User: Take the target as the ribosomal silencing factor RsfS from Bacteria, with this sequence: MDEGALLHAAIDLIAEKKGQRTVVIDLREVSIPTGYFVITAADNPAHVKAIVSNLMEKFPQKALHREGVSERRWVVLDYGEIVIHVFLSETRDFYDIESLWADRIVEMEAPTS
The binder is a 76-residue minibinder that starts as: QKIRSESQEEMLKFFRKIVSKASGIDEEEADEILEEMFKTPKSEEEVKKYLEEHVPPETPPINFIVKYIFSYLFFQ

Structure prediction before any mutation:
Amino acid sequence: MDEGALLHAAIDLIAEKKGQRTVVIDLREVSIPTGYFVITAADNPAHVKAIVSNLMEKFPQKALHREGVSERRWVVLDYGEIVIHVFLSETRDFYDIESLWADRIVEMEAPTS
Amino acid sequence: QKIRSESQEEMLKFFRKIVSKASGIDEEEADEILEEMFKTPKSEEEVKKYLEEHVPPETPPINFIVKYIFSYLFFQ
Repeated sequence: MDEGALLHAAIDLIAEKKGQRTVVIDLREVSIPTGYFVITAADNPAHVKAIVSNLMEKFPQKALHREGVSERRWVVLDYGEIVIHVFLSETRDFYDIESLWADRIVEMEAPTS
Repeated sequence: QKIRSESQEEMLKFFRKIVSKASGIDEEEADEILEEMFKTPKSEEEVKKYLEEHVPPETPPINFIVKYIFSYLFFQ
């Protein structure tokens, strides 16, 4: 499955559980060990769990590394070429990691709901 | 190569921001912590222990951060 299809799969699975403010950052021109960040947010820890569980169950690849799953404040699902960040909304606003790469945010077509 | 130096700087900005916010210190202090950490070669586990001394364990994904710090700064 190509990276575009994997990115759309991630976006769709996040949307199924109403992930908020989802963005994709294209990091292929940055010399780091991943191609993309997918960043989303949730209102509360149960909402974080719903998004994370859906991804862990249905995303077409298995995560190489997972962190923060039990704490549910900043969850990282590392799939190699794609790293998915699922944040509590306030934690996302506090760290504001996407602003470092605002010029690299990719316009992905969201599925029509 | 010049491109690689620029990419290191972007990842250092990422680490600086996380260390600063997680520790409640300004970015200049975070930068000093990172610079001191990288003066000598360290194992991945030594980098993790050093960060855990300066970053509260509650929120940032420390192992993810250590993996990226280690791969960017020591394997050029």
Where does it sit, and what holds it there?

Advisor: RsfS keeps ribosomal subunits apart by binding the large one. Everything here is computed, not measured: each verdict on binding comes from scoring the interface in a predicted structure.

The binder uses two helices and the loop before the second. Helix 1 runs along the target's Ser31 and Ile32, then Trp101, Leu100 and Asp96, ending near Phe94 and Tyr95. Its Glu10 pairs with the target's Arg104, and its Lys17 with Asp96. The loop and helix 4 cover a strand surface containing Glu67, Trp74, Val76 and Asp78, and helix 4 ends near Pro33. The site is therefore greasy patches ringed by charge.

User: Start with helix 1. What does M11L do, where the binder's Met11 rests on the target's Ile32?

Advisor: Predicted binding is unchanged, so the starting design remains the reference. Leu11 packs against Ile32 just as Met11 does. Both side chains are nonpolar and similar in size, which probably explains the tie.

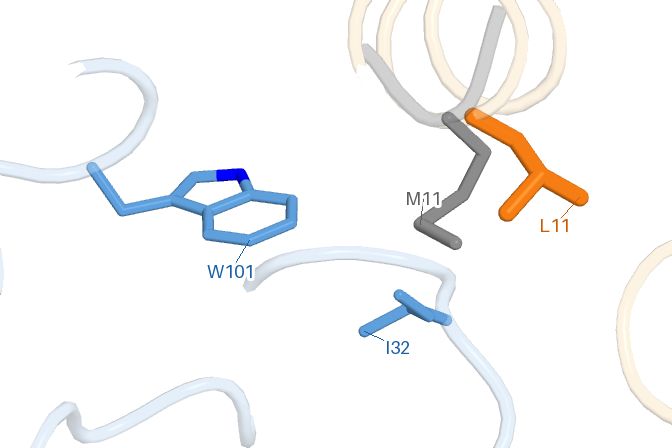
M11L on the binder, near the target's Ile32 and Trp101, with the old side chain in gray, the new one in orange and the target's residues in blue. Dashes in these pictures mark polar contacts in a single prediction; the text goes by what most predictions agree on, which may be fewer bonds.

User: Next, three helix 1 positions together: S7I/E10R/A22G. How does that candidate fare?

Advisor: It underperforms the reference in silico, and the reference stays. Ser7 hydrogen-bonds to the backbone of the target's Ser31, whereas Ile7 has no steady contact. Glu10 gives up its hydrogen bond to Trp101 and its salt bridge with Arg104; Arg10 reaches the backbone of Leu100 instead. Gly22 no longer packs on Tyr95. A likely factor is charge, since Arg10 cannot pair with a positive Arg104, but the three swaps are not separated.

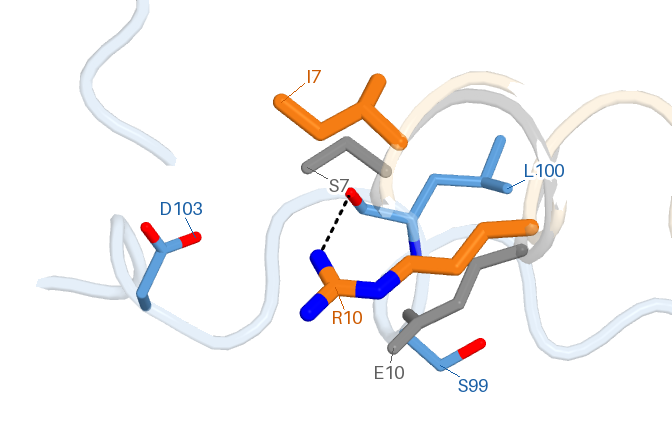
E10R and S7I on the binder, near the target's Ser99, Leu100 and Asp103.

User: Now the far end of helix 4, where Ser71 lies close to the target's Pro33 without really engaging it. What about S71F?

Advisor: The predicted effect is positive, and S71F is carried forward into the reference. Phe71 packs on Ile32 and Pro33, and the binder's Met11 picks up Val30, while Ala22 loses its packing on Tyr95. The gain plausibly comes from putting a large nonpolar ring where a small polar side chain did little.

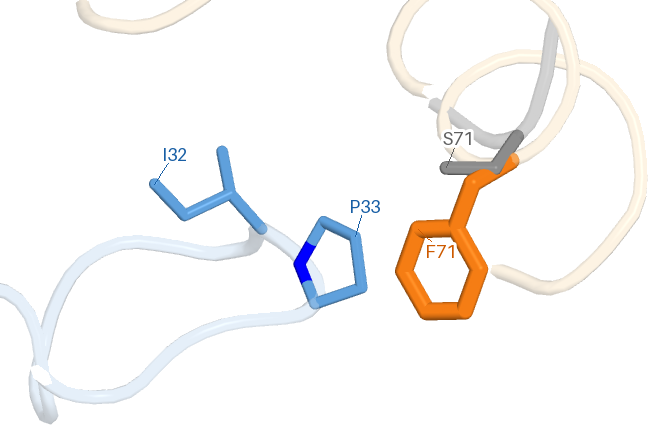
S71F on the binder, near the target's Ile32 and Pro33.

User: With Phe71 in place, try S7G/Q8E/N63R, two swaps at the start of helix 1 and one at the start of helix 4.

Advisor: This candidate ranks lower, so the reference holds. Gly7 has only marginal contact with Val30 and Ser31, on which Ser7 packs. Glu8 has no steady contact, and Gln8 had little to lose. Arg63 keeps its backbone hydrogen bond to Glu67 and still packs there, but the side-chain hydrogen bond goes. Met11 also leaves Val30. Weaker contact is a reasonable suspect, though nothing here shows which swap costs most.

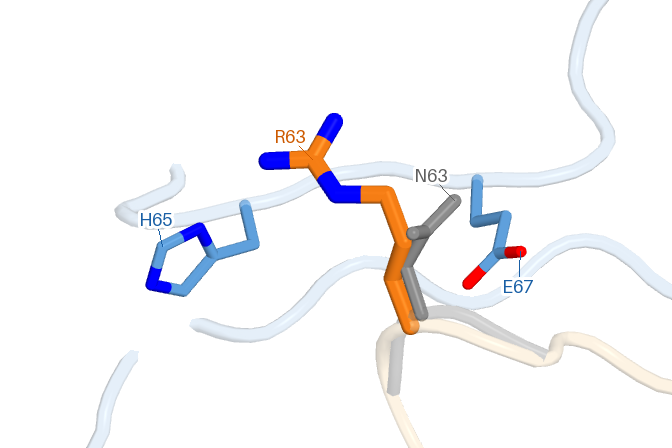
N63R on the binder, near the target's His65 and Glu67.

User: What about P60I, in the loop leading into helix 4? Pro60 sits near the target's Trp74 and Tyr95.

Advisor: It outperforms the reference in silico, and P60I joins it. Pro60 hardly meets Trp74 and Tyr95, while Ile60 packs on both. The neighboring Thr59 gains a backbone hydrogen bond to Tyr95, and Phe71 now packs on Ser31 too. A larger nonpolar side chain between two aromatic residues is the probable benefit.

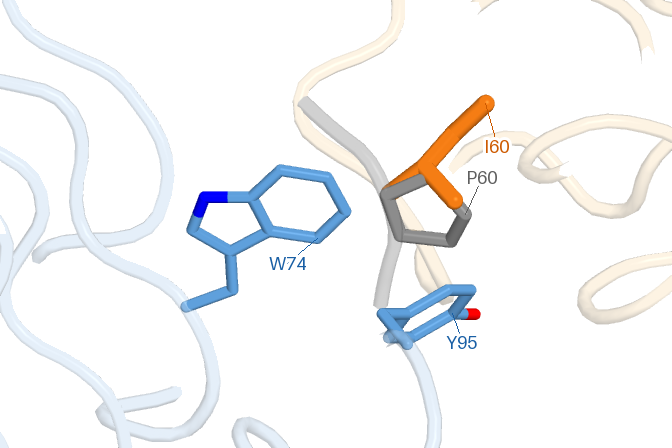
P60I on the binder, near the target's Trp74 and Tyr95.

User: Two residues earlier in that loop is Glu58. Does E58G matter?

Advisor: Predicted affinity neither rises nor falls, and the reference is kept. Neither Glu58 nor Gly58 has a steady contact with the target, so there is little at the interface for this swap to alter.

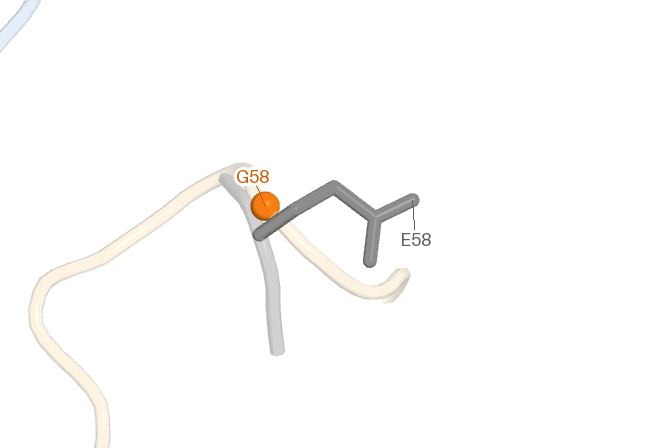
E58G on the binder, with no target residue close enough to be drawn.

User: Back on helix 1, Lys17 forms a salt bridge with the target's Asp96. What does K17R do?

Advisor: It ranks level with the reference, which does not change. Arg17 keeps the salt bridge, the hydrogen bond to Asp96's backbone and the one to Ser99. It adds a hydrogen bond to Tyr95's backbone and packing on Tyr95 and Leu100. Elsewhere Ser7 gains packing on Ser31 and Phe71 loses it. Keeping the positive charge opposite Asp96 probably accounts for the tie; the extra contacts bring no predicted gain.

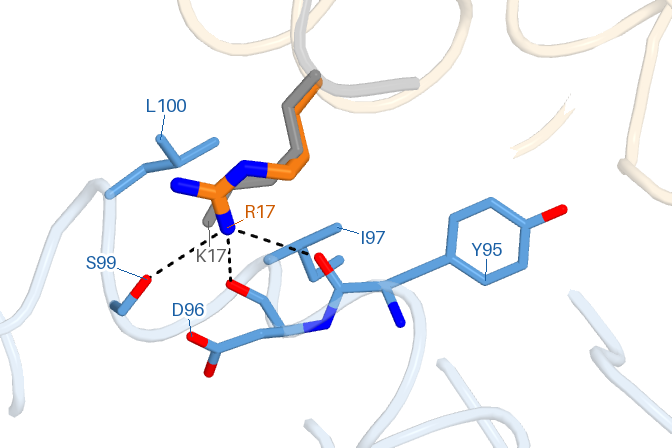
K17R on the binder, near the target's Tyr95, Asp96, Ile97, Ser99 and Leu100.

User: Now a triple that changes charge in three places: E10K/E58D/N63K.

Advisor: Predicted binding is reduced, and the reference stands. Lys10 packs on Trp101 and pairs with Asp103, but it replaces Glu10's salt bridge with a like charge close to Arg104. Asp58 hydrogen-bonds through its backbone to Arg73, yet lies near the equally negative Glu71. Lys63 keeps the backbone hydrogen bond to Glu67 and loses the side-chain one. Like charges brought together may contribute, but the shares of the three swaps are unknown.

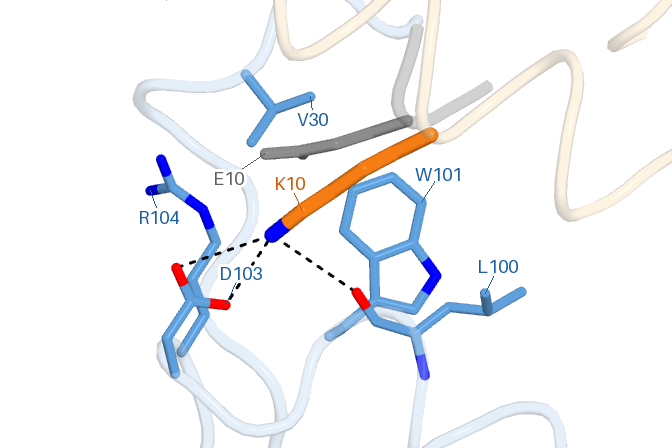
E10K on the binder, near the target's Val30, Leu100, Trp101, Asp103 and Arg104.

User: Take position 63 alone, then. Asn63 opens helix 4 beside the target's Glu67. What happens with N63F?

Advisor: The candidate ranks far lower, and the reference remains. The binder is predicted in a different pose, in which Phe63 has no steady target contact. Asn63's packing on Glu67 and both its hydrogen bonds there, one from the side chain and one from the backbone, are gone. A bulky nonpolar ring is probably a poor neighbor for a charged glutamate.

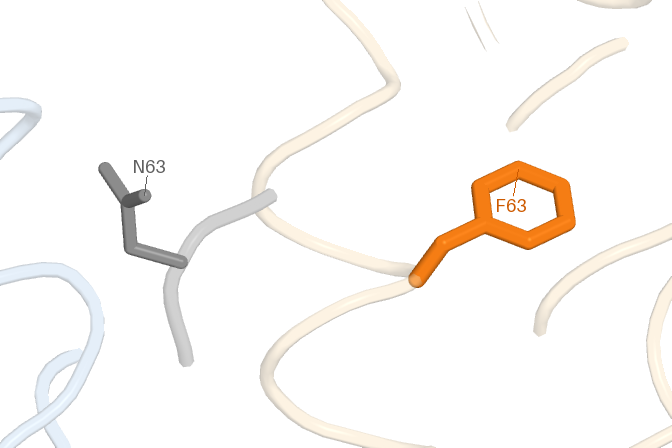
N63F on the binder, with no target residue close enough to be drawn.

User: How about E10D/K17V/P61S, which touches both charged helix 1 positions and the loop proline that packs on the target's Glu67, Trp74 and Val76?

Advisor: It underperforms by a wide margin in silico, leaving the reference in place, and the pose shifts. Asp10 packs on Val30 instead of reaching Trp101 and Arg104. Val17 packs on Leu100 but has none of Lys17's polar contacts with Asp96 and Ser99. Ser61 only grazes Trp74. Losing Lys17's charge opposite Asp96 is one plausible cause, but the three swaps cannot be told apart.

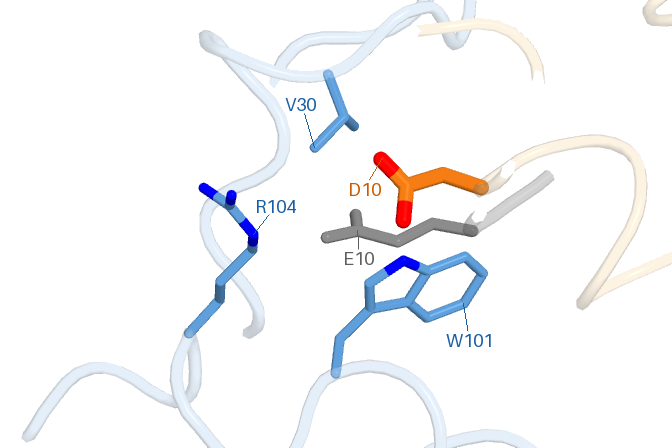
E10D on the binder, near the target's Val30, Trp101 and Arg104.

User: Next is K21I/I60V/F71K. Lys21 is near the end of helix 1, by the target's Phe94 and Tyr95, and the other two positions carry earlier swaps.

Advisor: Predicted affinity falls sharply, and the reference is untouched. Ile21 still packs on Phe94 and Tyr95 but lacks Lys21's hydrogen bond to Phe94's backbone. Val60 keeps both its aromatic neighbors. Lys71 holds on to Pro33 alone, without Ser31 and Ile32. Glu10's salt bridge with Arg104 also disappears. A charged side chain probably suits the nonpolar patch at Ile32 and Pro33 less well than Phe71, though the group hides each swap's share.

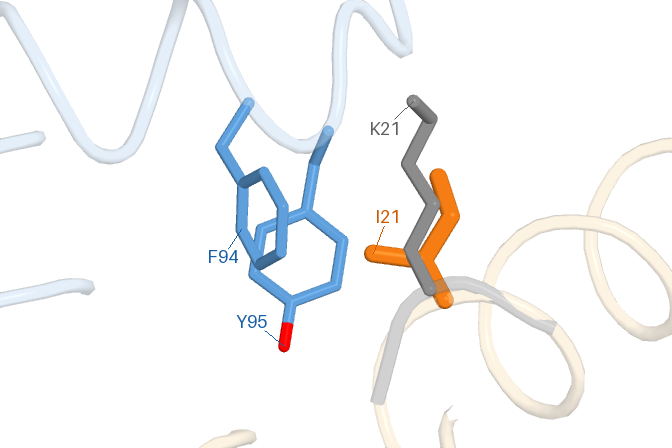
K21I on the binder, near the target's Phe94 and Tyr95.

User: And M11L/I60M/F71A, which changes three nonpolar side chains for other nonpolar ones?

Advisor: This one also ranks far below the reference, which carries on. Leu11 keeps Ile32 but not Val30. Met60 has only slight contact with Trp74 and Tyr95, where Ile60 packs on both. Ala71 touches Pro33 but no longer Ser31 or Ile32. The small alanine likely leaves part of that patch uncovered. M11L alone was neutral in the starting design, which hints that the trouble lies elsewhere without proving it.

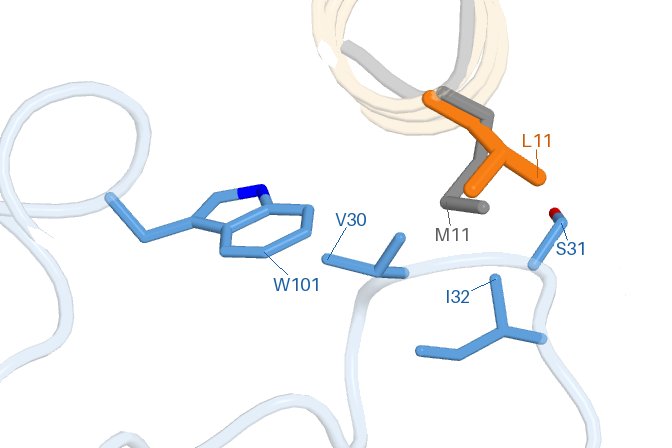
M11L on the binder, near the target's Val30, Ser31, Ile32 and Trp101.

User: Try trimming side chains on both helices: I18V/A22G/F64L. Ile18 packs on the target's Trp74, Ala22 hardly meets Tyr95, and Phe64 covers Phe37, Val76, Val83 and His85.

Advisor: Predicted binding is improved, and all three swaps enter the reference. The contacts do not readily explain it. Val18 touches Trp74, Tyr95 and Ile97 only lightly, and Gly22 is as marginal as Ala22. Leu64 retains Val76, Val83 and its backbone hydrogen bond to Glu67, but gives up Phe37 and His85. Tyr68 does gain packing on Thr34 and a hydrogen bond to it. Which swap helps is not resolved.

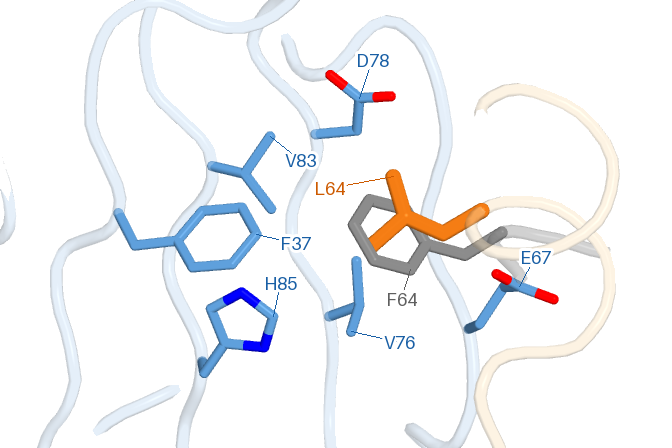
F64L on the binder, near the target's Phe37, Glu67, Val76, Asp78, Val83 and His85.

User: Now S7G by itself. In this reference Ser7 packs on Val30 and hydrogen-bonds to both the side chain and the backbone of Ser31.

Advisor: Predicted binding holds steady, and the reference keeps Ser7. Gly7 loses those hydrogen bonds and only brushes Glu29, Val30 and Ser31. Meanwhile Glu10 gains packing on Trp101 and Phe14 on Leu100, which may offset the loss. On this evidence, Ser7's contacts are not essential on their own.

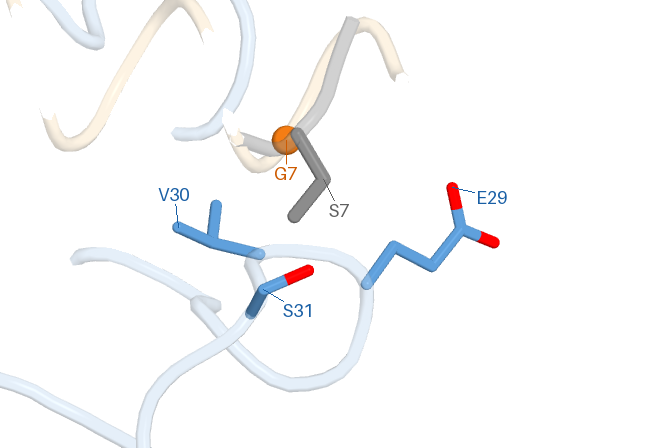
S7G on the binder, near the target's Glu29, Val30 and Ser31.

User: And N63R by itself?

Advisor: No real change in predicted affinity, so Asn63 stays in the reference. Arg63 loses the side-chain hydrogen bond to Glu67 but still packs there, keeps the backbone one, and adds packing and a hydrogen bond at His65. Unlike phenylalanine, arginine is polar and positively charged, so it probably tolerates the negative Glu67 well.

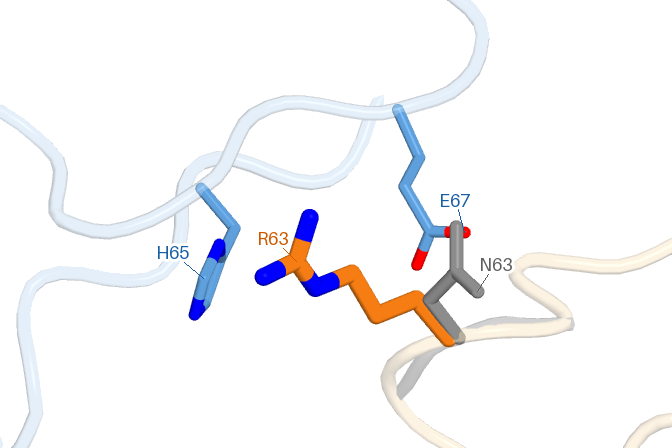
N63R on the binder, near the target's His65 and Glu67.

User: What of G22P/Y68F/F71L? Tyr68 and Phe71 are neighbors on helix 4, facing the target's Ile32 and Pro33.

Advisor: The predicted effect is strongly negative, and the reference survives. Pro22 packs on Tyr95, a contact Gly22 barely makes. Phe68 keeps its nonpolar neighbors but, lacking a hydroxyl, loses the hydrogen bond to Thr34. Leu71 keeps Pro33 and drops Ser31 and Ile32. Proline inside a helix is a common source of strain and may matter here, but no single swap can be blamed.

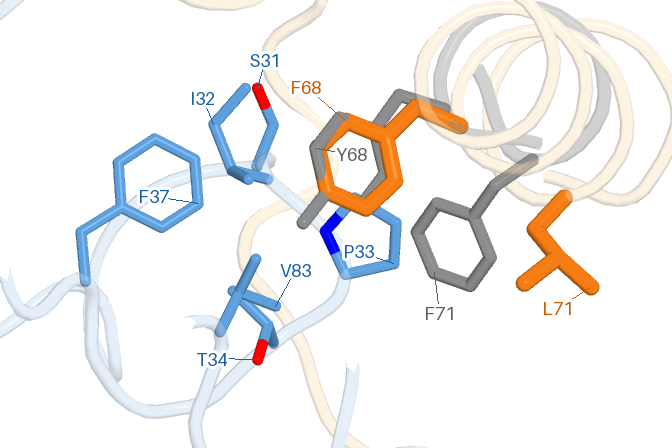
Y68F and F71L on the binder, near the target's Ser31, Ile32, Pro33, Thr34, Phe37 and Val83.

User: Is T59M any different, in the loop beside the target's Tyr95?

Advisor: It performs on a par with the reference, which is retained. Thr59 and Met59 both make the same backbone hydrogen bond to Tyr95. Since the backbone makes that contact, the side chain probably counts for little.

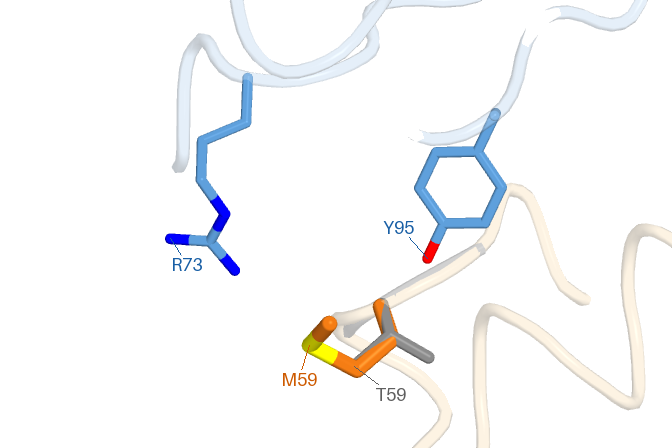
T59M on the binder, near the target's Arg73 and Tyr95.

User: Then S7T/E10D/Q76N, with two conservative swaps on helix 1 and one at the last residue.

Advisor: It ranks far lower, so the reference is unaltered. Thr7 still packs on Val30 but loses both hydrogen bonds to Ser31. Asp10 barely reaches Leu100 and Trp101 and no longer pairs with Arg104. Asn76 loses what was only a faint contact with Ser31. Aspartate has the same charge as glutamate but is shorter, a plausible reason for the lost pairing; the group still leaves the cause open.

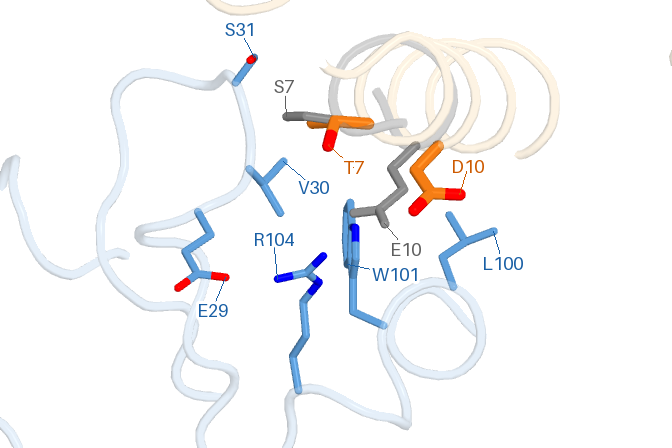
S7T and E10D on the binder, near the target's Glu29, Val30, Ser31, Leu100, Trp101 and Arg104.

User: Last, E28K on helix 2?

Advisor: Predicted binding is unchanged, and the reference stays as it is. Neither Glu28 nor Lys28 has a steady contact with the target, so the reversed charge has little to act on at the interface.

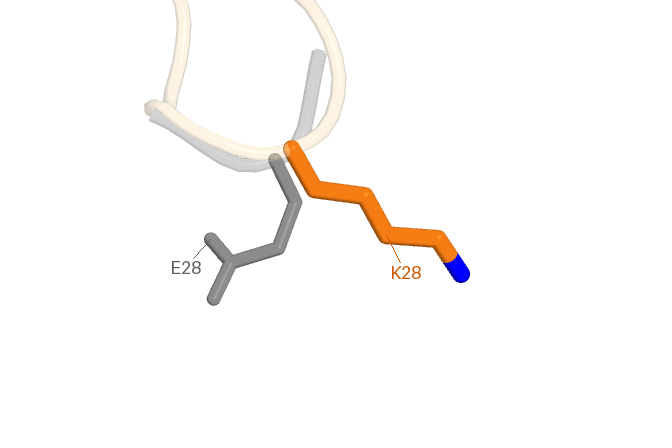
E28K on the binder, with no target residue close enough to be drawn.

User: Which design finishes on top?

Advisor: The reference with S71F, P60I and I18V/A22G/F64L ranks far higher than the starting design in silico. Its sequence is: QKIRSESQEEMLKFFRKVVSKGSGIDEEEADEILEEMFKTPKSEEEVKKYLEEHVPPETIPINLIVKYIFFYLFFQ

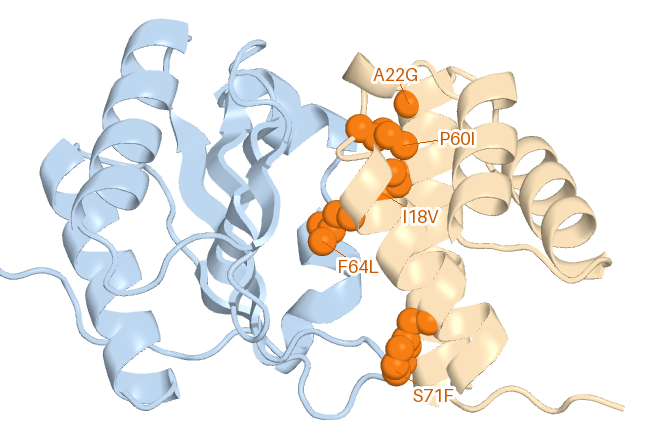
The whole final complex, with the target in pale blue, the binder in pale orange and the side chains that differ from the start as orange spheres.

User: So what does this target want from a binder?

Advisor: The predictions favor broad nonpolar contact, with charges placed to match. At position 71, a large aromatic side chain suits the target's Ile32 and Pro33: phenylalanine helps on its own, while lysine, alanine and leucine appear only in groups that rank far lower. At position 60, isoleucine between Trp74 and Tyr95 beats proline; valine and methionine remain doubtful because they too were tried only in losing groups.

Position 17 calls for a positive charge facing Asp96, and lysine and arginine serve equally well. At position 10, glutamate pairs with Arg104. Arginine, lysine and aspartate all occur in weaker candidates, though never alone. Keeping Lys21 by Phe94, Pro61 by Trp74 and Tyr68 by Thr34 is the cautious choice, since each was changed only within a losing group.

Position 63, beside Glu67, accepts asparagine or arginine but not phenylalanine. Position 64 can be leucine over Val76 and Val83, although its share in the improved triple is unknown. Position 11 takes methionine or leucine, at least in the starting design. Ser7 can become glycine and Thr59 methionine without a predicted cost, and positions 28 and 58 offer little to gain. Above all, avoid bulky nonpolar groups against Glu67, like charges near Arg104, and small or charged side chains over the Ile32 and Pro33 patch.